# A nanobody against an eL8/eL30/eS12/Gadd45 domain protein

The surface covered by this nanobody comprised a strand, a helix bearing acidic side chains, and a helix near the C-terminus with its trailing loop. It belonged to a ribosomal protein eL8/eL30/eS12/Gadd45 domain-containing protein from Selenomonadaceae. All structures and changes in binding were computed, and none was checked by measurement.

Target: MDARMESRIENLLSMAARARRIVSGAFMAEETLRKGRGKYLLLAADAAEETKRKFLDMAERDRVPHVELMTTERLGRCLGKEYRAVAVLIDSGFAERLGAYLHEISTGVD

Starting nanobody: EVQLVESGGGVVQPGGSLRLSCVASRIRLRNYITAWYRQTPGNQRDWLATIISAAQTYYADSVKGRFTVSRDNAKNTVYLQMNSLRPEDTALYYCRDVYQGYWGQGTLVTVSS

This is the structural model for those sequences.
Amino acid sequence: MDARMESRIENLLSMAARARRIVSGAFMAEETLRKGRGKYLLLAADAAEETKRKFLDMAERDRVPHVELMTTERLGRCLGKEYRAVAVLIDSGFAERLGAYLHEISTGVD
Amino acid sequence: EVQLVESGGGVVQPGGSLRLSCVASRIRLRNYITAWYRQTPGNQRDWLATIISAAQTYYADSVKGRFTVSRDNAKNTVYLQMNSLRPEDTALYYCRDVYQGYWGQGTLVTVSS
């Protein structure tokens, strides 16, 4: 992934964290999805396989957009934590912006 | 090493259909962003379609309504269904894992009468 686009995604997640529009950690993420409040699921690439399977199955069942990005260390850092395997955006504006960034990456070619 | 392999290309008449497949090894496509591109000689690769999740697909204007991207998670495969094919769709077609930057080798589609 382009380093500039990676930075833009990290900044978006940091802004969402400061605005309290993203929850993280397995317990909070599960409760958020179960209550129908999740707008975008994020999984760290190095998260445990069982954790990824659980949350992917939940998101797919409820048609919540999802993507695997970053390491647990980097995702945690964006959110003001040390490590985070899972996070869920709870704001449609931030979720739409994330989707737009991910789409923009795909339209570029080297 | 991550590998993407396209298949399903061939020769078809105008108005025909083809279904391309992109099979991945050593990554699970359900977790990532997969996109389709095509290239004619002497030109850059043109973006065609992207799938982020079953609910998030995007298409270039030139193929919207004719092409559909989808994913089968059990087979770790992304598809491009191409309908109403035209001679200008003749190209080498590639899939790409957008986040990691991996490309496939390409599969040739020829549309001619």

Numbering runs sequentially along each chain, without an antibody scheme. Initially, the binder's CDR1 lay against the target strand at V67 and E68 and reached the helix at D57 and E60. CDR2, CDR3 and the framework surrounded target residues L102 to V109. Each design was made from, and compared with, the best so far, called the incumbent.

## R to T at position 28

This CDR1 mutation was predicted to be neutral. Neither arginine nor threonine made a lasting contact with the target, which probably left little to gain or lose. The starting design remained the incumbent.

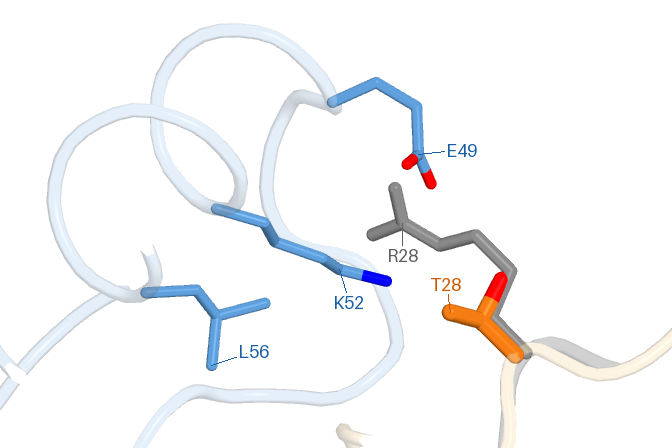
R to T at position 28 near target E49, K52 and L56, with the old side chain gray, the new one orange and target residues blue. The close-ups each come from a single predicted structure, whose polar contacts are dashed; a bond that most other predictions lack is treated as absent in the text.

## Q to V at position 56

Valine at this CDR2 position was predicted to strengthen binding and was carried forward. Glutamine had hydrogen-bonded to target Y40 and rested against Y40 and P65. Valine kept only the P65 contact, where a compact nonpolar group may suit the proline ring. Elsewhere, binder R71 gained a salt bridge with target E60, and binder Y99 a hydrogen bond to target E6.

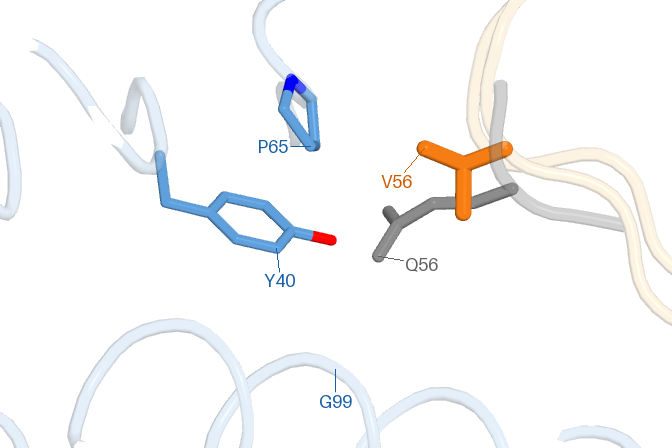
Q to V at position 56, with target Y40, P65 and G99.

## T to Q at position 50

The calculation strongly disfavored this CDR2 mutation. Threonine had nestled against target S106 and hydrogen-bonded to it, whereas the glutamine design could not be placed reliably on the target. The longer side chain may not have fitted.

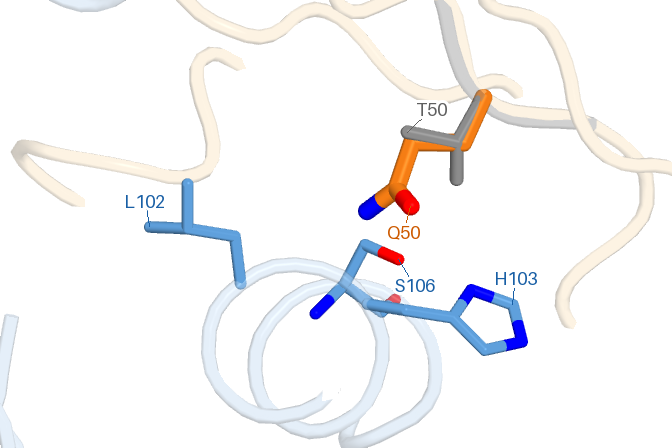
T to Q at position 50, overlaid on the earlier design's pose, with target L102, H103 and S106.

## S to D at position 53

Aspartate here in CDR2 was predicted to be highly damaging. Serine had only grazed target P65 and H66, yet the mutant had no trustworthy binding geometry. Such light contacts did not explain the loss, although added bulk and charge may have been unwelcome.

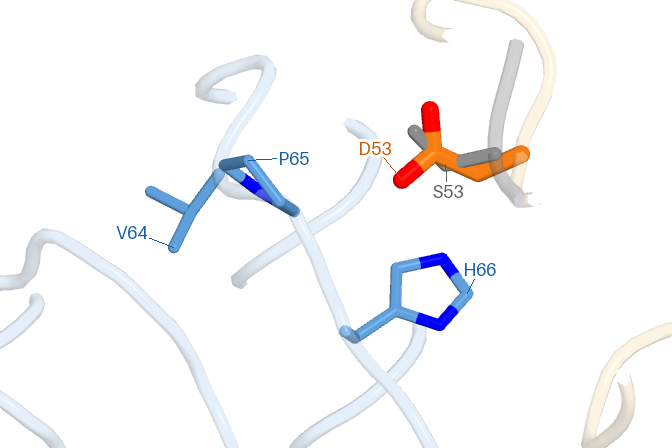
S to D at position 53, with target V64, P65 and H66.

## Y to S at position 58

This CDR2 mutation was predicted to weaken binding. Tyrosine had lain against target H103, and serine offered a hydrogen bond to it instead. A small polar group apparently could not make up for the broad face of the ring.

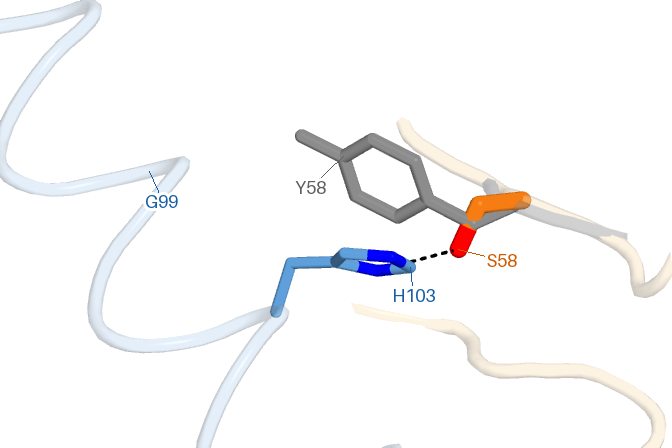
Y to S at position 58, with target G99 and H103.

## R to E at position 30

The design with this CDR1 charge reversal was expected to be a weaker binder. Arginine had formed salt bridges with target D57 and E60, leaned on L56 and E60, and hydrogen-bonded through its backbone to H66. Glutamate traded these for a salt bridge with target R53, probably a poor exchange beside an acidic patch. Binder Y32, Y99 and W103 also lost contacts.

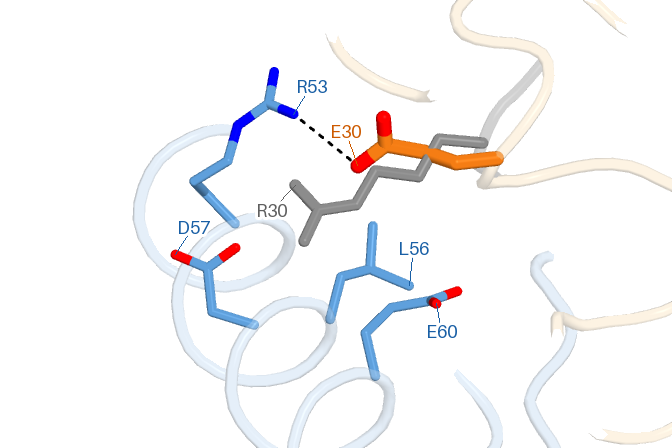
R to E at position 30, with target R53, L56, D57 and E60.

## T to H at position 50

Histidine was predicted to be severely deleterious. In place of threonine's close, hydrogen-bonded fit against target S106, no dependable arrangement of the complex emerged. As with glutamine, this suggested too little room for a larger polar group.

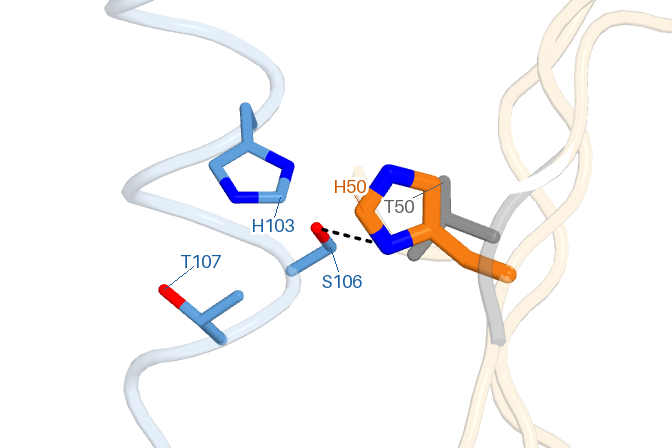
T to H at position 50, with target H103, S106 and T107.

## Y to M at position 58

Methionine was predicted to weaken binding greatly. The incumbent had set tyrosine against target H103, but the mutant's position on the target was uncertain. A flexible chain may be a poor substitute for a rigid ring.

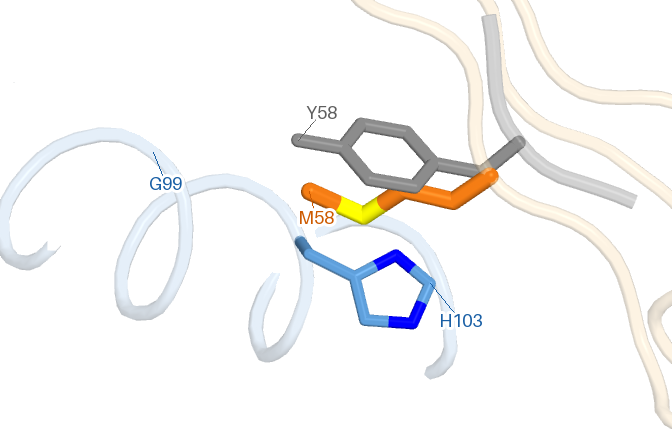
Y to M at position 58, with target G99 and H103.

## Y to G at position 32

This CDR1 mutation was favored by the calculation, and the design became the incumbent. Tyrosine had touched and hydrogen-bonded to target E68, while glycine made no persistent contact. Binder R96 gained contact with target V109, but binder R71 lost its salt bridge and binder Y99 its backbone bond to target M1. These changes did not account for the gain; glycine may have let the loop settle more comfortably.

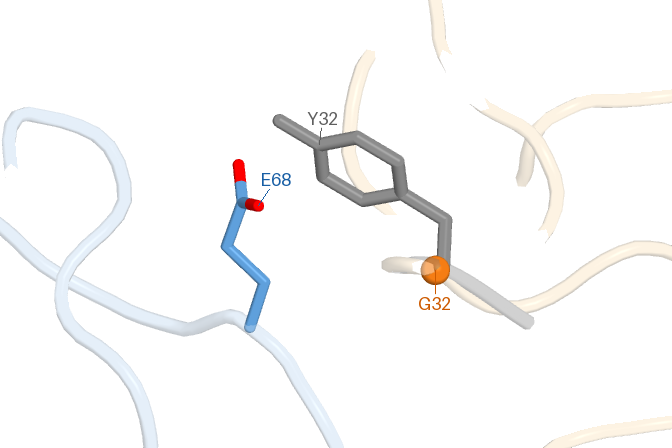
Y to G at position 32, with target E68.

## Y to G at position 58

Glycine here was predicted to be very damaging. It scarcely reached target H103, which tyrosine had covered, and the missing ring was the likely cause. Binder R45 gained contact with target V109 while binder R96 lost it.

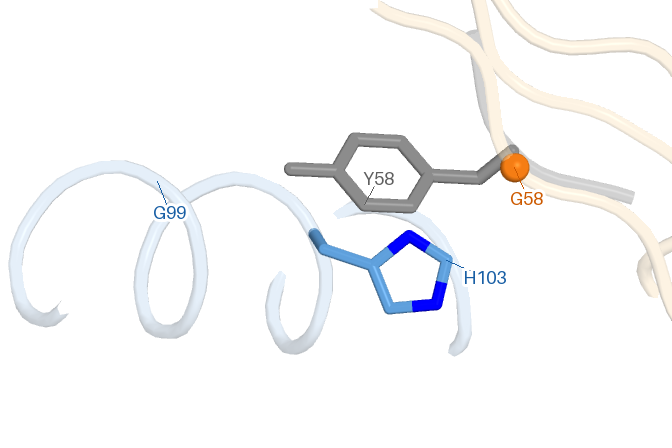
Y to G at position 58, with target G99 and H103.

## V to G at position 98

This CDR3 design was expected to be a much weaker binder. Valine had fitted against target I105 and S106, whereas glycine merely brushed I105, probably leaving a gap. Binder R30, I33 and R96 also lost packing, which new contacts from binder A55 and Y99 apparently did not offset.

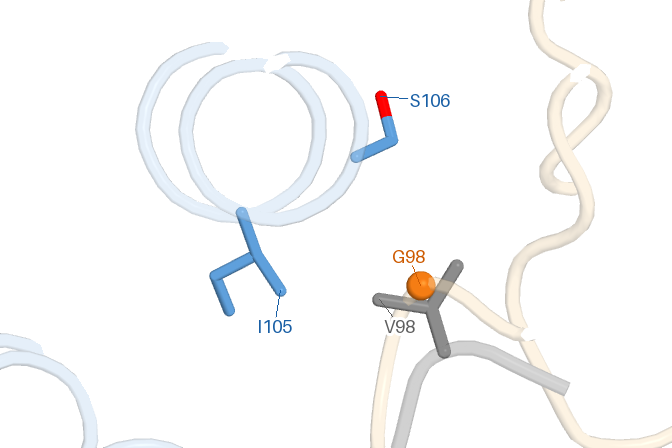
V to G at position 98, with target I105 and S106.

## S to M at position 53

The calculation heavily disfavored methionine. In this incumbent, serine sat against target H66 and hydrogen-bonded to its backbone. Methionine touched target P65 and H66 but lost that bond, suggesting that extra bulk was no replacement for serine's compact fit.

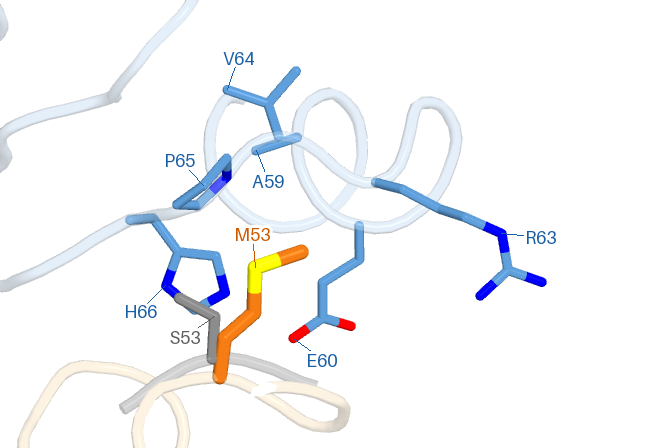
S to M at position 53, with target A59, E60 and R63 to H66.

## R to H at position 96

This CDR3 mutation was predicted to weaken binding sharply. Histidine preserved arginine's contact with target V109 but not its hydrogen bond to the G108 backbone, probably for lack of reach. Binder Y99 regained its backbone bond to target M1, without rescuing the design.

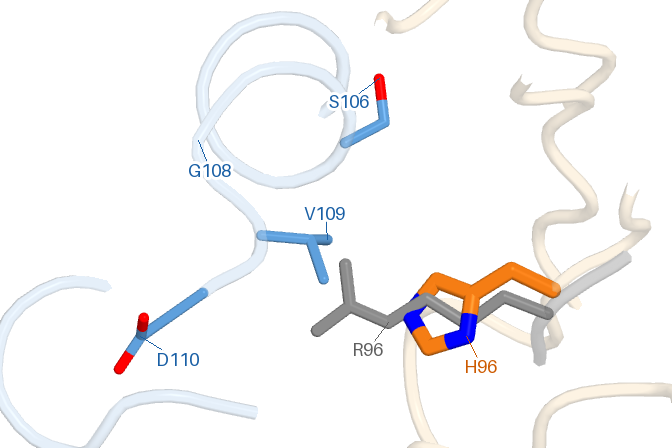
R to H at position 96, with target S106, G108, V109 and D110.

## S to Q at position 53

Glutamine was predicted to be highly deleterious. Like serine, it hydrogen-bonded to the backbone of target H66, but its packing shifted from H66 to P65, and binder R30, I33 and Y99 lost contacts. Since every larger residue tried here fared badly, small size seemed to matter more than the bond alone.

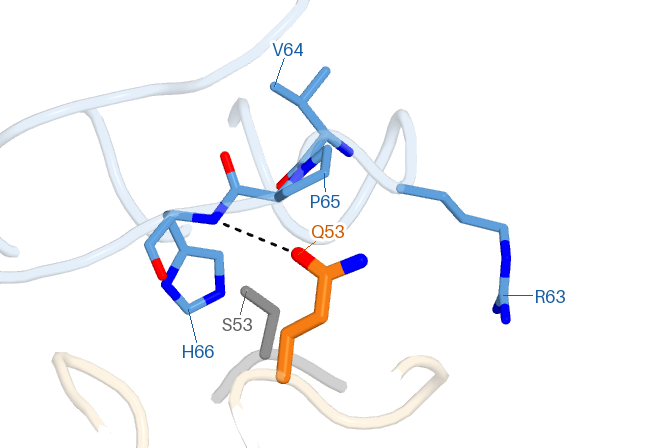
S to Q at position 53, with target R63 to H66.

## Y to L at position 58

Leucine was expected to give a far weaker binder. It lay against target H103 as tyrosine had, and binder R71 and Y99 even recovered contacts, so the contacts did not explain the result. The series suggested that tyrosine's flat ring, perhaps with its hydroxyl, supplied something that aliphatic bulk could not.

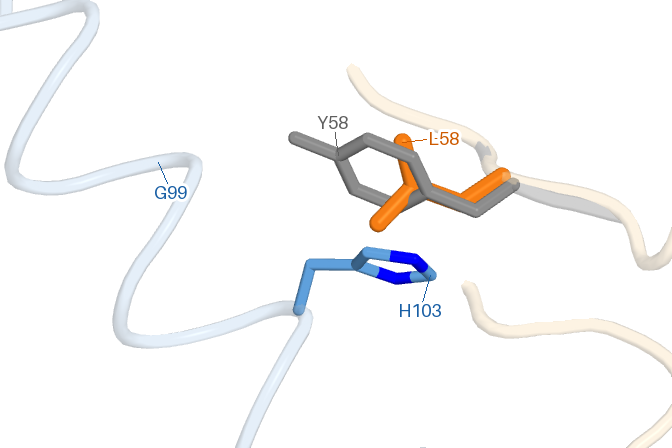
Y to L at position 58, with target G99 and H103.

## N to G at position 31

This CDR1 mutation was predicted to strengthen binding greatly and was carried forward. Glycine kept the backbone-to-backbone hydrogen bond with target E68 but gave up asparagine's other contacts there. Binder R28 now formed a salt bridge with E68, despite approaching the like-charged target K52, so removing the side chain may have cleared its way. Binder Y99 regained its backbone bond to target M1, while binder R30 and R96 lost some packing.

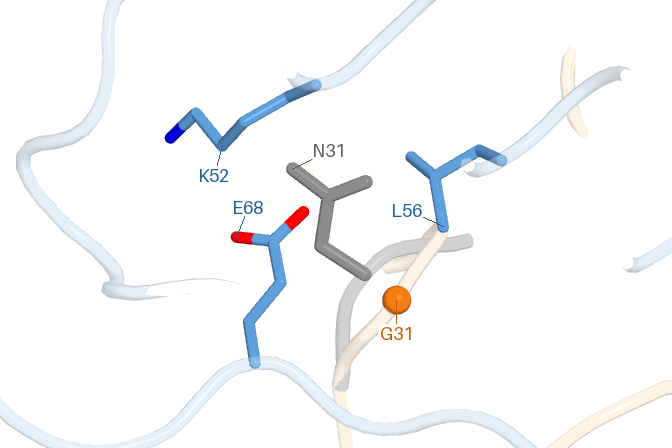
N to G at position 31, with target K52, L56 and E68.

## R to M at position 30

Methionine was predicted to be deleterious. It rested on target L56, as arginine had, and on E60, but could not form arginine's salt bridges with D57 and E60. Binder I52 and N73 also lost contacts, and binder R28 approached the like-charged target R53. As with glutamate, the missing positive charge was the likely cause.

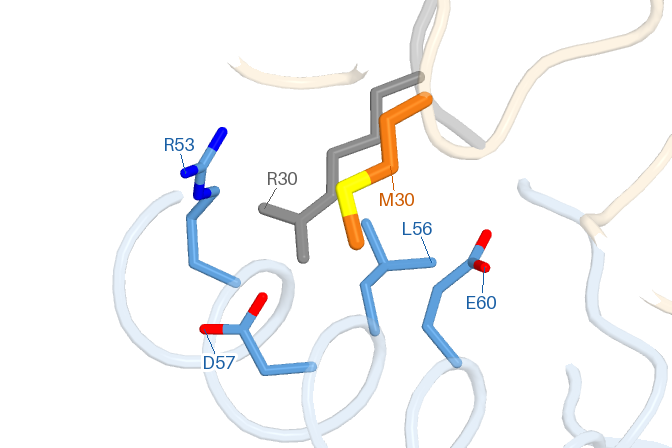
R to M at position 30, with target R53, L56, D57 and E60.

## The final design and the target's preferences

The best design combined Q to V at position 56, Y to G at position 32 and N to G at position 31. It was expected to be a much stronger binder than the start, and its interface was modelled with confidence.

Final nanobody: EVQLVESGGGVVQPGGSLRLSCVASRIRLRGGITAWYRQTPGNQRDWLATIISAAVTYYADSVKGRFTVSRDNAKNTVYLQMNSLRPEDTALYYCRDVYQGYWGQGTLVTVSS

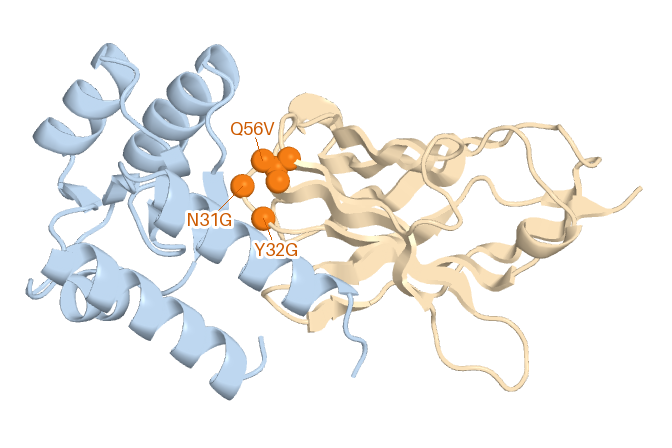
The final complex, with the target pale blue, the binder pale orange and side chains that differ from the start as orange spheres.

In CDR1, the predictions favored arginine at position 30 facing target D57 and E60, and glycines at 31 and 32, with the backbone of 31 bonded to target E68. Binder R28, initially dispensable, ended in salt bridges with target E49 and E68, although it was not retested.

In CDR2, they favored threonine at 50 against target S106, a small serine at 53 beside H66, valine at 56 on P65 and an aromatic tyrosine at 58 on H103. In CDR3, they favored a long arginine at 96 reaching the target G108 backbone and a nonpolar valine at 98 against I105. Binder I33, Y37, W47, I52, Y99 and W103 also lined the interface but were never varied.

The calculations argued against enlarging binder positions 50 or 53, replacing the ring at 58, shortening 96 or 98, and removing the positive charge at 30.